Researcher: The target is a YjbR protein from Actinomycetota, possibly one domain of it, and the binder is a 90-residue minibinder.
Target: MGLRTVRGVSVDEALRMVLMLPEVDQRQHGKDIGFRVRDRAFAYLCAYDLTMLVKASREDTAALVEDDPRAYKKARASGRIGWVQVRLRKAHEDELGDLITEAWRMTAPPLIVARADLPLC
Starting binder: MKKLEEMSLEEILDLAVRLAPNFDQELVDLKREVLEKVKDPEAAEKVKQRLAVLIEEYRSGKGGRTPEDFKDAVSRALMRAIRRAERAAQ
What does the site look like?

Modeller: It is strongly acidic. Target E59, D60, E66 and D67 sit on helices, as do D94, E95, D98 and E102, with R4, T5, H92, L120 and C121 nearby. The binder meets them mainly with arginines on its helices 3 and 4. All structures here are modelled, and whether a mutation raises, lowers or preserves binding is judged by computation, not by experiment.

Researcher: Take R50L + E57K + R83Y first. On helix 3, R50 packs against target A63 and pairs with E66, while E57 pairs with target R58 but sits near E59, a like charge. On helix 4, R83 lies on D94 and D98 and salt-bridges D98. What happens?

Modeller: The variant is predicted to weaken binding, so the starting design stays the best design so far. The model gives no reliable placement for the new side chains. Two arginines facing acids lose their charge, which may contribute, but the three effects can't be separated.

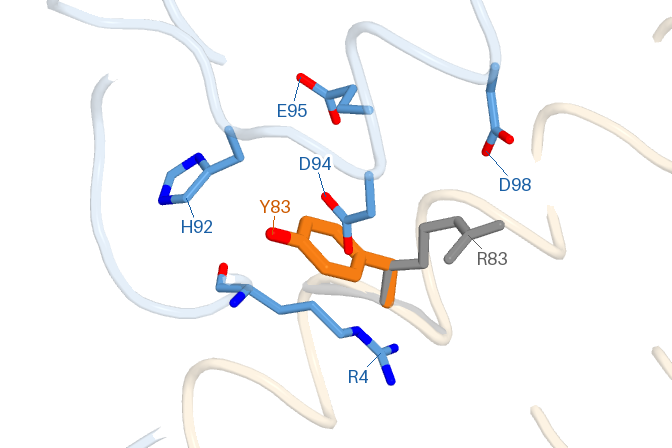
Close-up of R83Y laid onto the earlier design's pose, with the old side chain gray, the new one orange and target residues R4, H92, D94, E95 and D98 blue. Dashes in these pictures mark polar contacts in a single prediction; only those that persist from model to model count as bonds in the text.

Researcher: Next is K46R + Q49R + M79K. On helix 3, K46 only grazes target D67 and Q49 has no steady contact; neither does M79 on helix 4.

Modeller: This one is predicted to strengthen binding, and all three mutations carry forward. R46 now packs against target E66 and salt-bridges D67, and R49 salt-bridges E66. K79 still reaches nothing steadily. The likely reason is added positive charge beside acids, though the mutations were not tested apart.

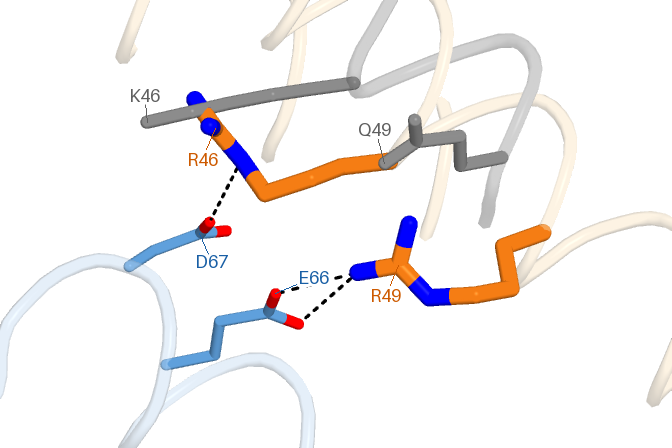
Close-up of K46R and Q49R beside target E66 and D67.

Researcher: Now R65Q + R76V + R83Y. The loop residue R65 pairs with target E59, R76 on helix 4 pairs with D60 and E102, and R83 packs on D94 and E95 and salt-bridges D98.

Modeller: Binding is predicted to weaken greatly, and the variant is dropped. The interface can't be placed with confidence. Three positive charges facing acids disappear together, a plausible cause that leaves each one's share unknown.

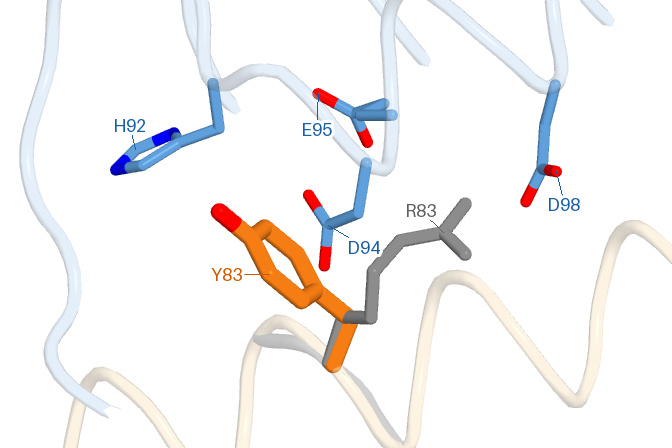
Close-up of R83Y laid onto the earlier design's pose, near target H92, D94, E95 and D98.

Researcher: What about L30R + D69E? L30 is on helix 2 and D69 on helix 4, and neither has a steady target contact.

Modeller: The pair is computed to be highly favorable and joins the best design so far. Yet R30 and E69 still don't touch the target steadily. The gains appear elsewhere: binder K79 salt-bridges target D98, E86 pairs with R4, and Q90 packs on T5. The contacts don't show how the mutations bring this about, or which matters more.

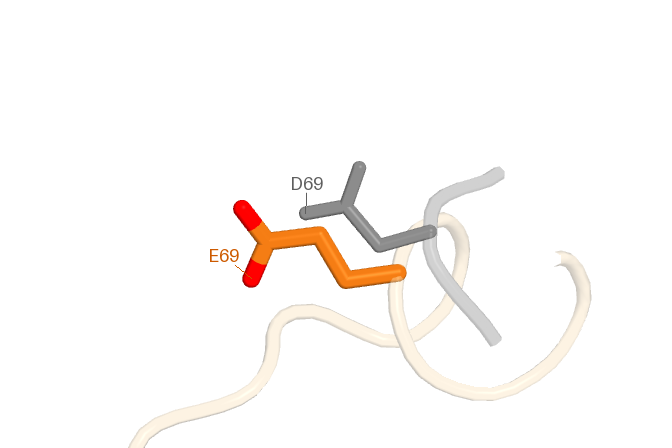
Close-up of D69E, with no target residue close enough to be drawn.

Researcher: Then R46A + K79E + Q90H. R46 packs on target E66 and pairs with D67, K79 pairs with D98, and Q90, in the loop at the end of the chain, rests on T5.

Modeller: A large predicted loss, so the best design so far is unchanged. No dependable pose emerges. R46A removes a positive charge and K79E reverses one that faces an acid; either could hurt, and Q90H can't be judged separately.

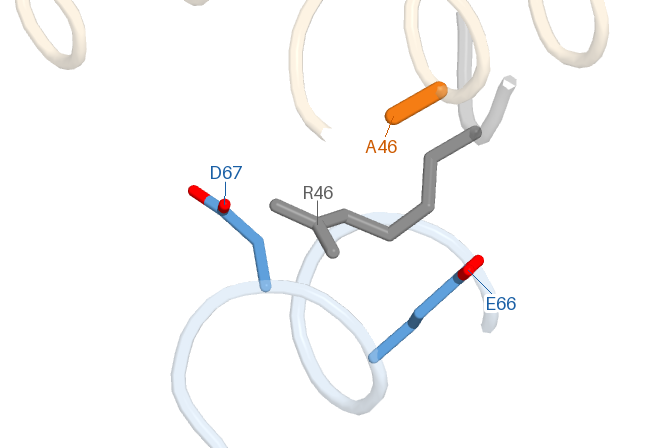
Close-up of R46A beside target E66 and D67.

Researcher: K62E + R83L changes a loop lysine with no steady target contact, plus R83, which now salt-bridges target D94, E95 and D98.

Modeller: Binding is again predicted to weaken greatly, and neither mutation is kept. The model is unsure where the new residues lie. Leucine can't form R83's salt bridges, which may be the main cost, but K62E also contributes an unknown amount.

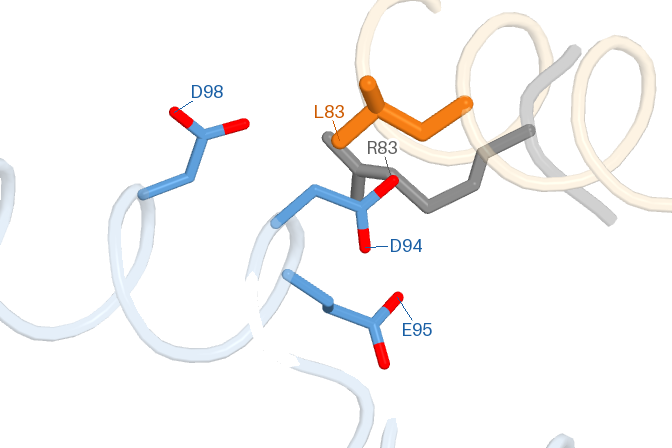
Close-up of R83L beside target D94, E95 and D98.

Researcher: Does R83K alone make a difference? It keeps the positive charge facing those three acids.

Modeller: It is computed to be unfavorable, plainly but not drastically, and R83 stays. K83 keeps the salt bridge with target D98 but loses those with D94 and E95. Binder E69 gains a salt bridge with target R80, while binder R80 stops packing on D60. Charge alone seems not to replace arginine's broader reach here.

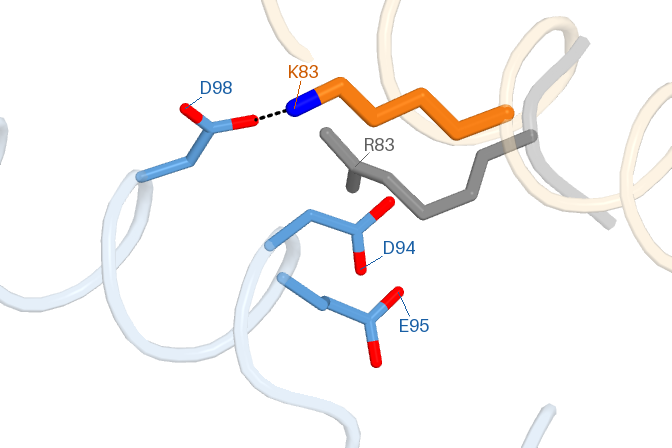
Close-up of R83K beside target D94, E95 and D98.

Researcher: Consider R87H, also on helix 4. R87 packs on target H92 and salt-bridges D94.

Modeller: That variant is predicted to weaken binding severely, and R87 remains. The whole pose shifts: H87 merely skims target E66, and packing by L54 on E59, R80 on D60 and R83 on E95 is lost. Histidine is smaller and usually carries little positive charge, so it probably can't hold arginine's place near D94.

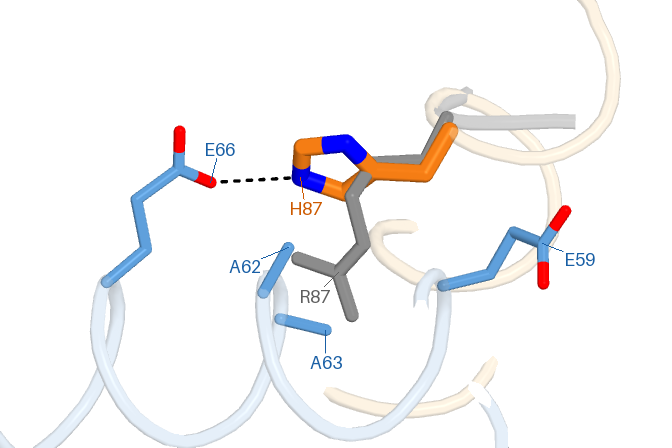
Close-up of R87H, with the old binder laid onto the new pose, near target E59, A62, A63 and E66.

Researcher: And R83M, which swaps the arginine bridging D94, E95 and D98 for a long, uncharged side chain?

Modeller: It is computed to be highly unfavorable and isn't carried forward. M83 still packs on all three target acids, and R87 even gains a salt bridge with E95, but R80 loses its packing on D60. Contact without charge appears to be a poor substitute at this position.

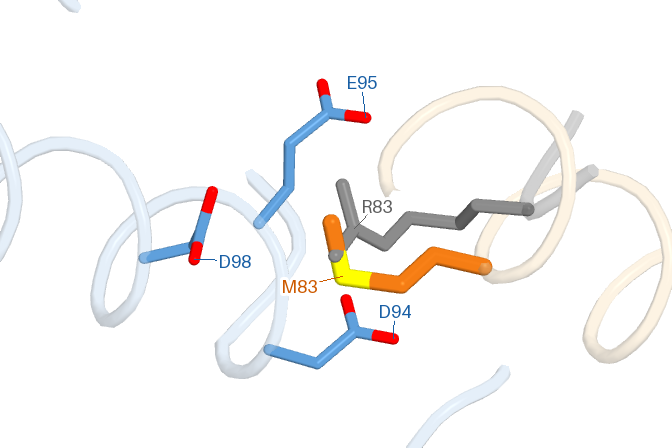
Close-up of R83M beside target D94, E95 and D98.

Researcher: E57Q tests that helix 3 glutamate alone. E57 pairs with target R58 but lies near E59, a like charge.

Modeller: Despite that awkward neighbor, the mutation is predicted to weaken binding greatly, and E57 stays. The model finds no trustworthy placement for Q57. Losing the negative charge that pairs with R58 may explain part of it, but a single salt bridge hardly accounts for so large a drop.

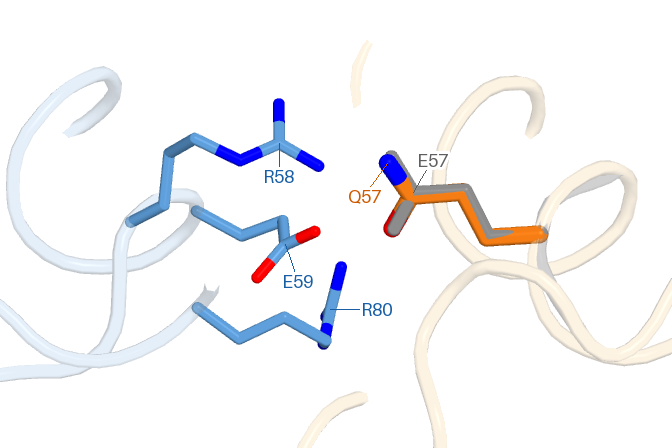
Close-up of E57Q laid onto the earlier design's pose, near target R58, E59 and R80.

Researcher: R87E reverses the charge at the residue that packs on target H92 and pairs with D94.

Modeller: Binding is predicted to weaken, so R87 is retained. The pose shifts again. E87 finds new partners, packing on T5, pairing with R7 and hydrogen-bonding to H92. Meanwhile R50 and R65 pair with D60, R50 gives up E66, and L54 and R80 lose their packing on E59 and D60. The new contacts evidently don't compensate, perhaps because a negative charge suits this acidic site badly.

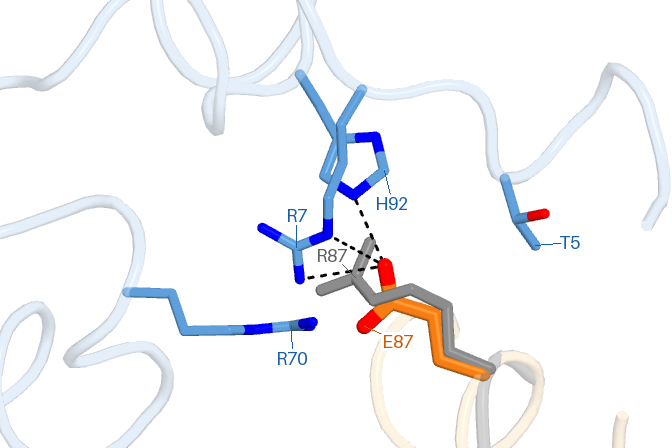
Close-up of R87E, with the old binder laid onto the new pose, near target T5, R7, R70 and H92.

Researcher: R46K + R50A affects two helix 3 arginines: R46 packs on target E66 and pairs with D67, and R50 packs on A63 and pairs with E66.

Modeller: The double mutation is computed to be unfavorable, and both arginines stay. K46 has only a fleeting touch on E66 and D67, while A50 has no steady contact. Alanine is short and uncharged, so the lost pairing with E66 likely matters, though the lysine's share is unclear.

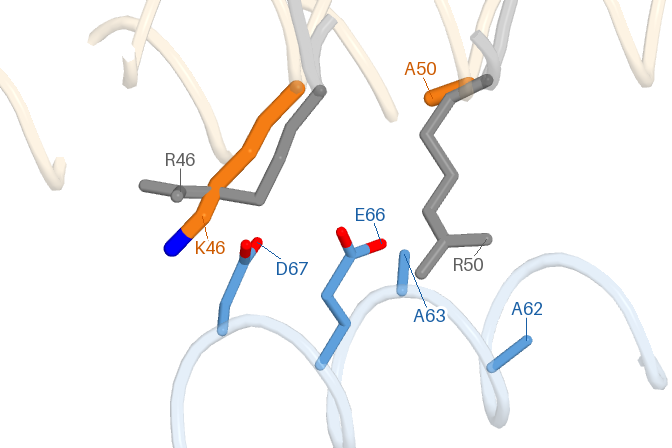
Close-up of R46K and R50A near target A62, A63, E66 and D67.

Researcher: R83W puts a large aromatic ring opposite D94, E95 and D98, where R83 makes its salt bridges.

Modeller: A severe predicted weakening follows, and the best design so far holds. W83 has no dependable placement. Tryptophan is bulky but uncharged, so it probably can't satisfy the three acids.

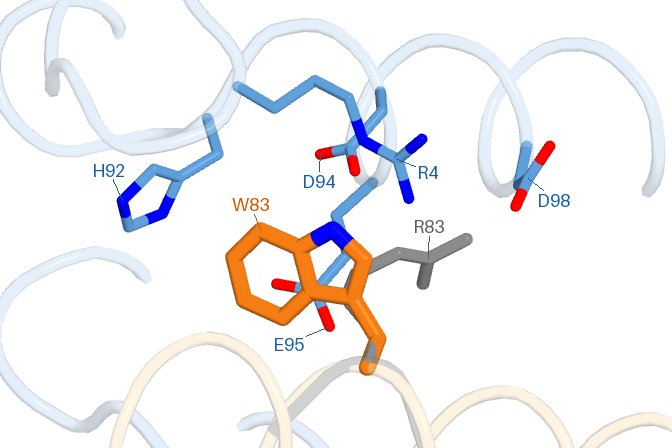
Close-up of R83W laid onto the earlier design's pose, near target R4, H92, D94, E95 and D98.

Researcher: E57D + R76I shortens the acid near target R58 and E59, and replaces the helix 4 arginine that pairs with D60 and E102.

Modeller: This variant is predicted to weaken binding and is set aside. D57 loses the R58 pairing but still sits near E59. I76 packs on E102 without either salt bridge. R50 switches from E66 to D60, K79 packs on D98, R80 moves its packing from D60 to E95, and L54 leaves E59. Isoleucine's lack of charge may be costly, but the two mutations remain entangled.

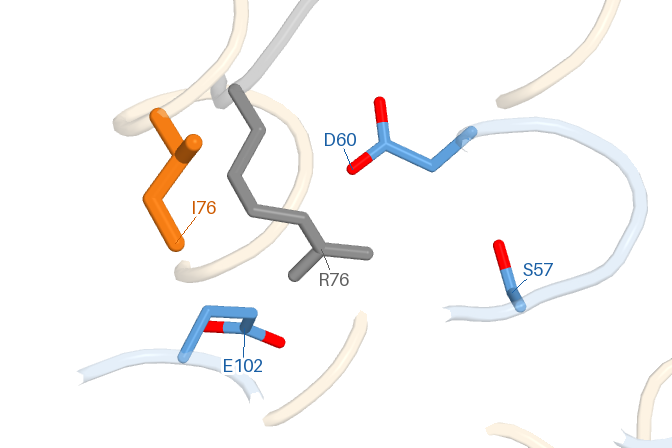
Close-up of R76I near target S57, D60 and E102.

Researcher: E36R reverses a charge on helix 2, at a position with no steady target contact.

Modeller: It is predicted to strengthen binding and becomes part of the best design so far. R36 itself still touches nothing steadily. Elsewhere, E26 packs on target L120, R30 hydrogen-bonds to the backbone of C121, and R76 packs on C121. A more positive binder may suit the acidic site, but the contacts don't prove that link.

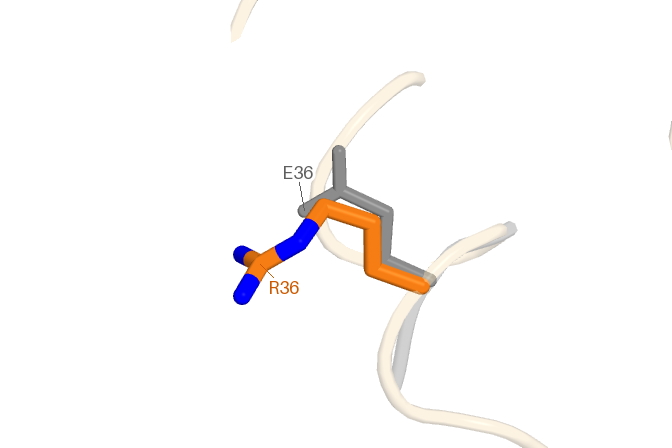
Close-up of E36R, with no target residue close enough to be drawn.

Researcher: What of E57N + K79E + R83D? E57 sits near target E59, K79 pairs with D98 and packs on C121, and R83 pairs with D94, E95 and D98.

Modeller: The combination is computed to be highly unfavorable and is rejected. No confident arrangement of the new side chains appears. Two positive charges facing acids become negative, so repulsion is a likely factor, with E57N's part unresolved.

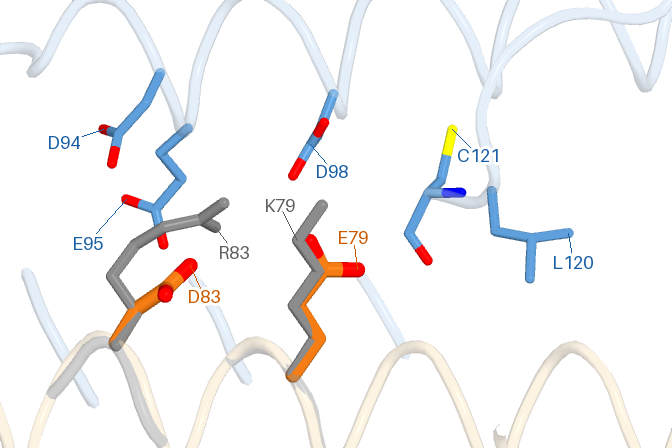
Close-up of K79E and R83D laid onto the earlier design's pose, near target D94, E95, D98, L120 and C121.

Researcher: Which design is the overall best?

Modeller: The one carrying K46R, Q49R, M79K, L30R, D69E and E36R, predicted to bind far more strongly than the start.
Best design: MKKLEEMSLEEILDLAVRLAPNFDQELVDRKREVLRKVKDPEAAERVKRRLAVLIEEYRSGKGGRTPEEFKDAVSRALKRAIRRAERAAQ

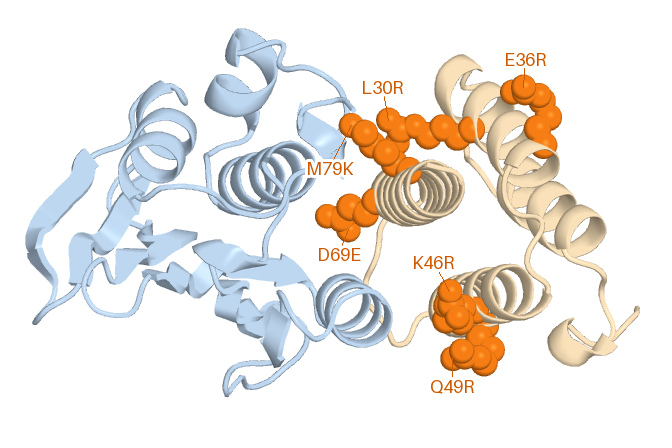
The whole complex, with the target pale blue, the binder pale orange and the side chains that differ from the start shown as orange spheres.

Researcher: So what does this target want from a binder?

Modeller: The predictions favor positive side chains set against its acids. R83 is the clearest case: facing D94, E95 and D98, it outperforms lysine, methionine and tryptophan in single changes, with lysine the least costly. R87, near H92 and D94, should also stay arginine; histidine and glutamate both shift the pose.

On helix 3, R46, R49 and R50 serve E66 and D67, and on helix 4, R76 serves D60 and E102 while K79 serves D98. Their support comes only from combined mutations, as does that for R65 opposite E59. E57 is the exception to the positive rule: glutamine alone costs a lot, so glutamate is best kept, though the reason is uncertain.

Away from direct contact, E36R helps by itself and L30R + D69E helps as a pair, so positions beyond the interface deserve attention too. What to avoid is trading the contacting arginines for neutral or acidic residues, even ones that still pack well. Whether any of these designs truly binds remains unknown.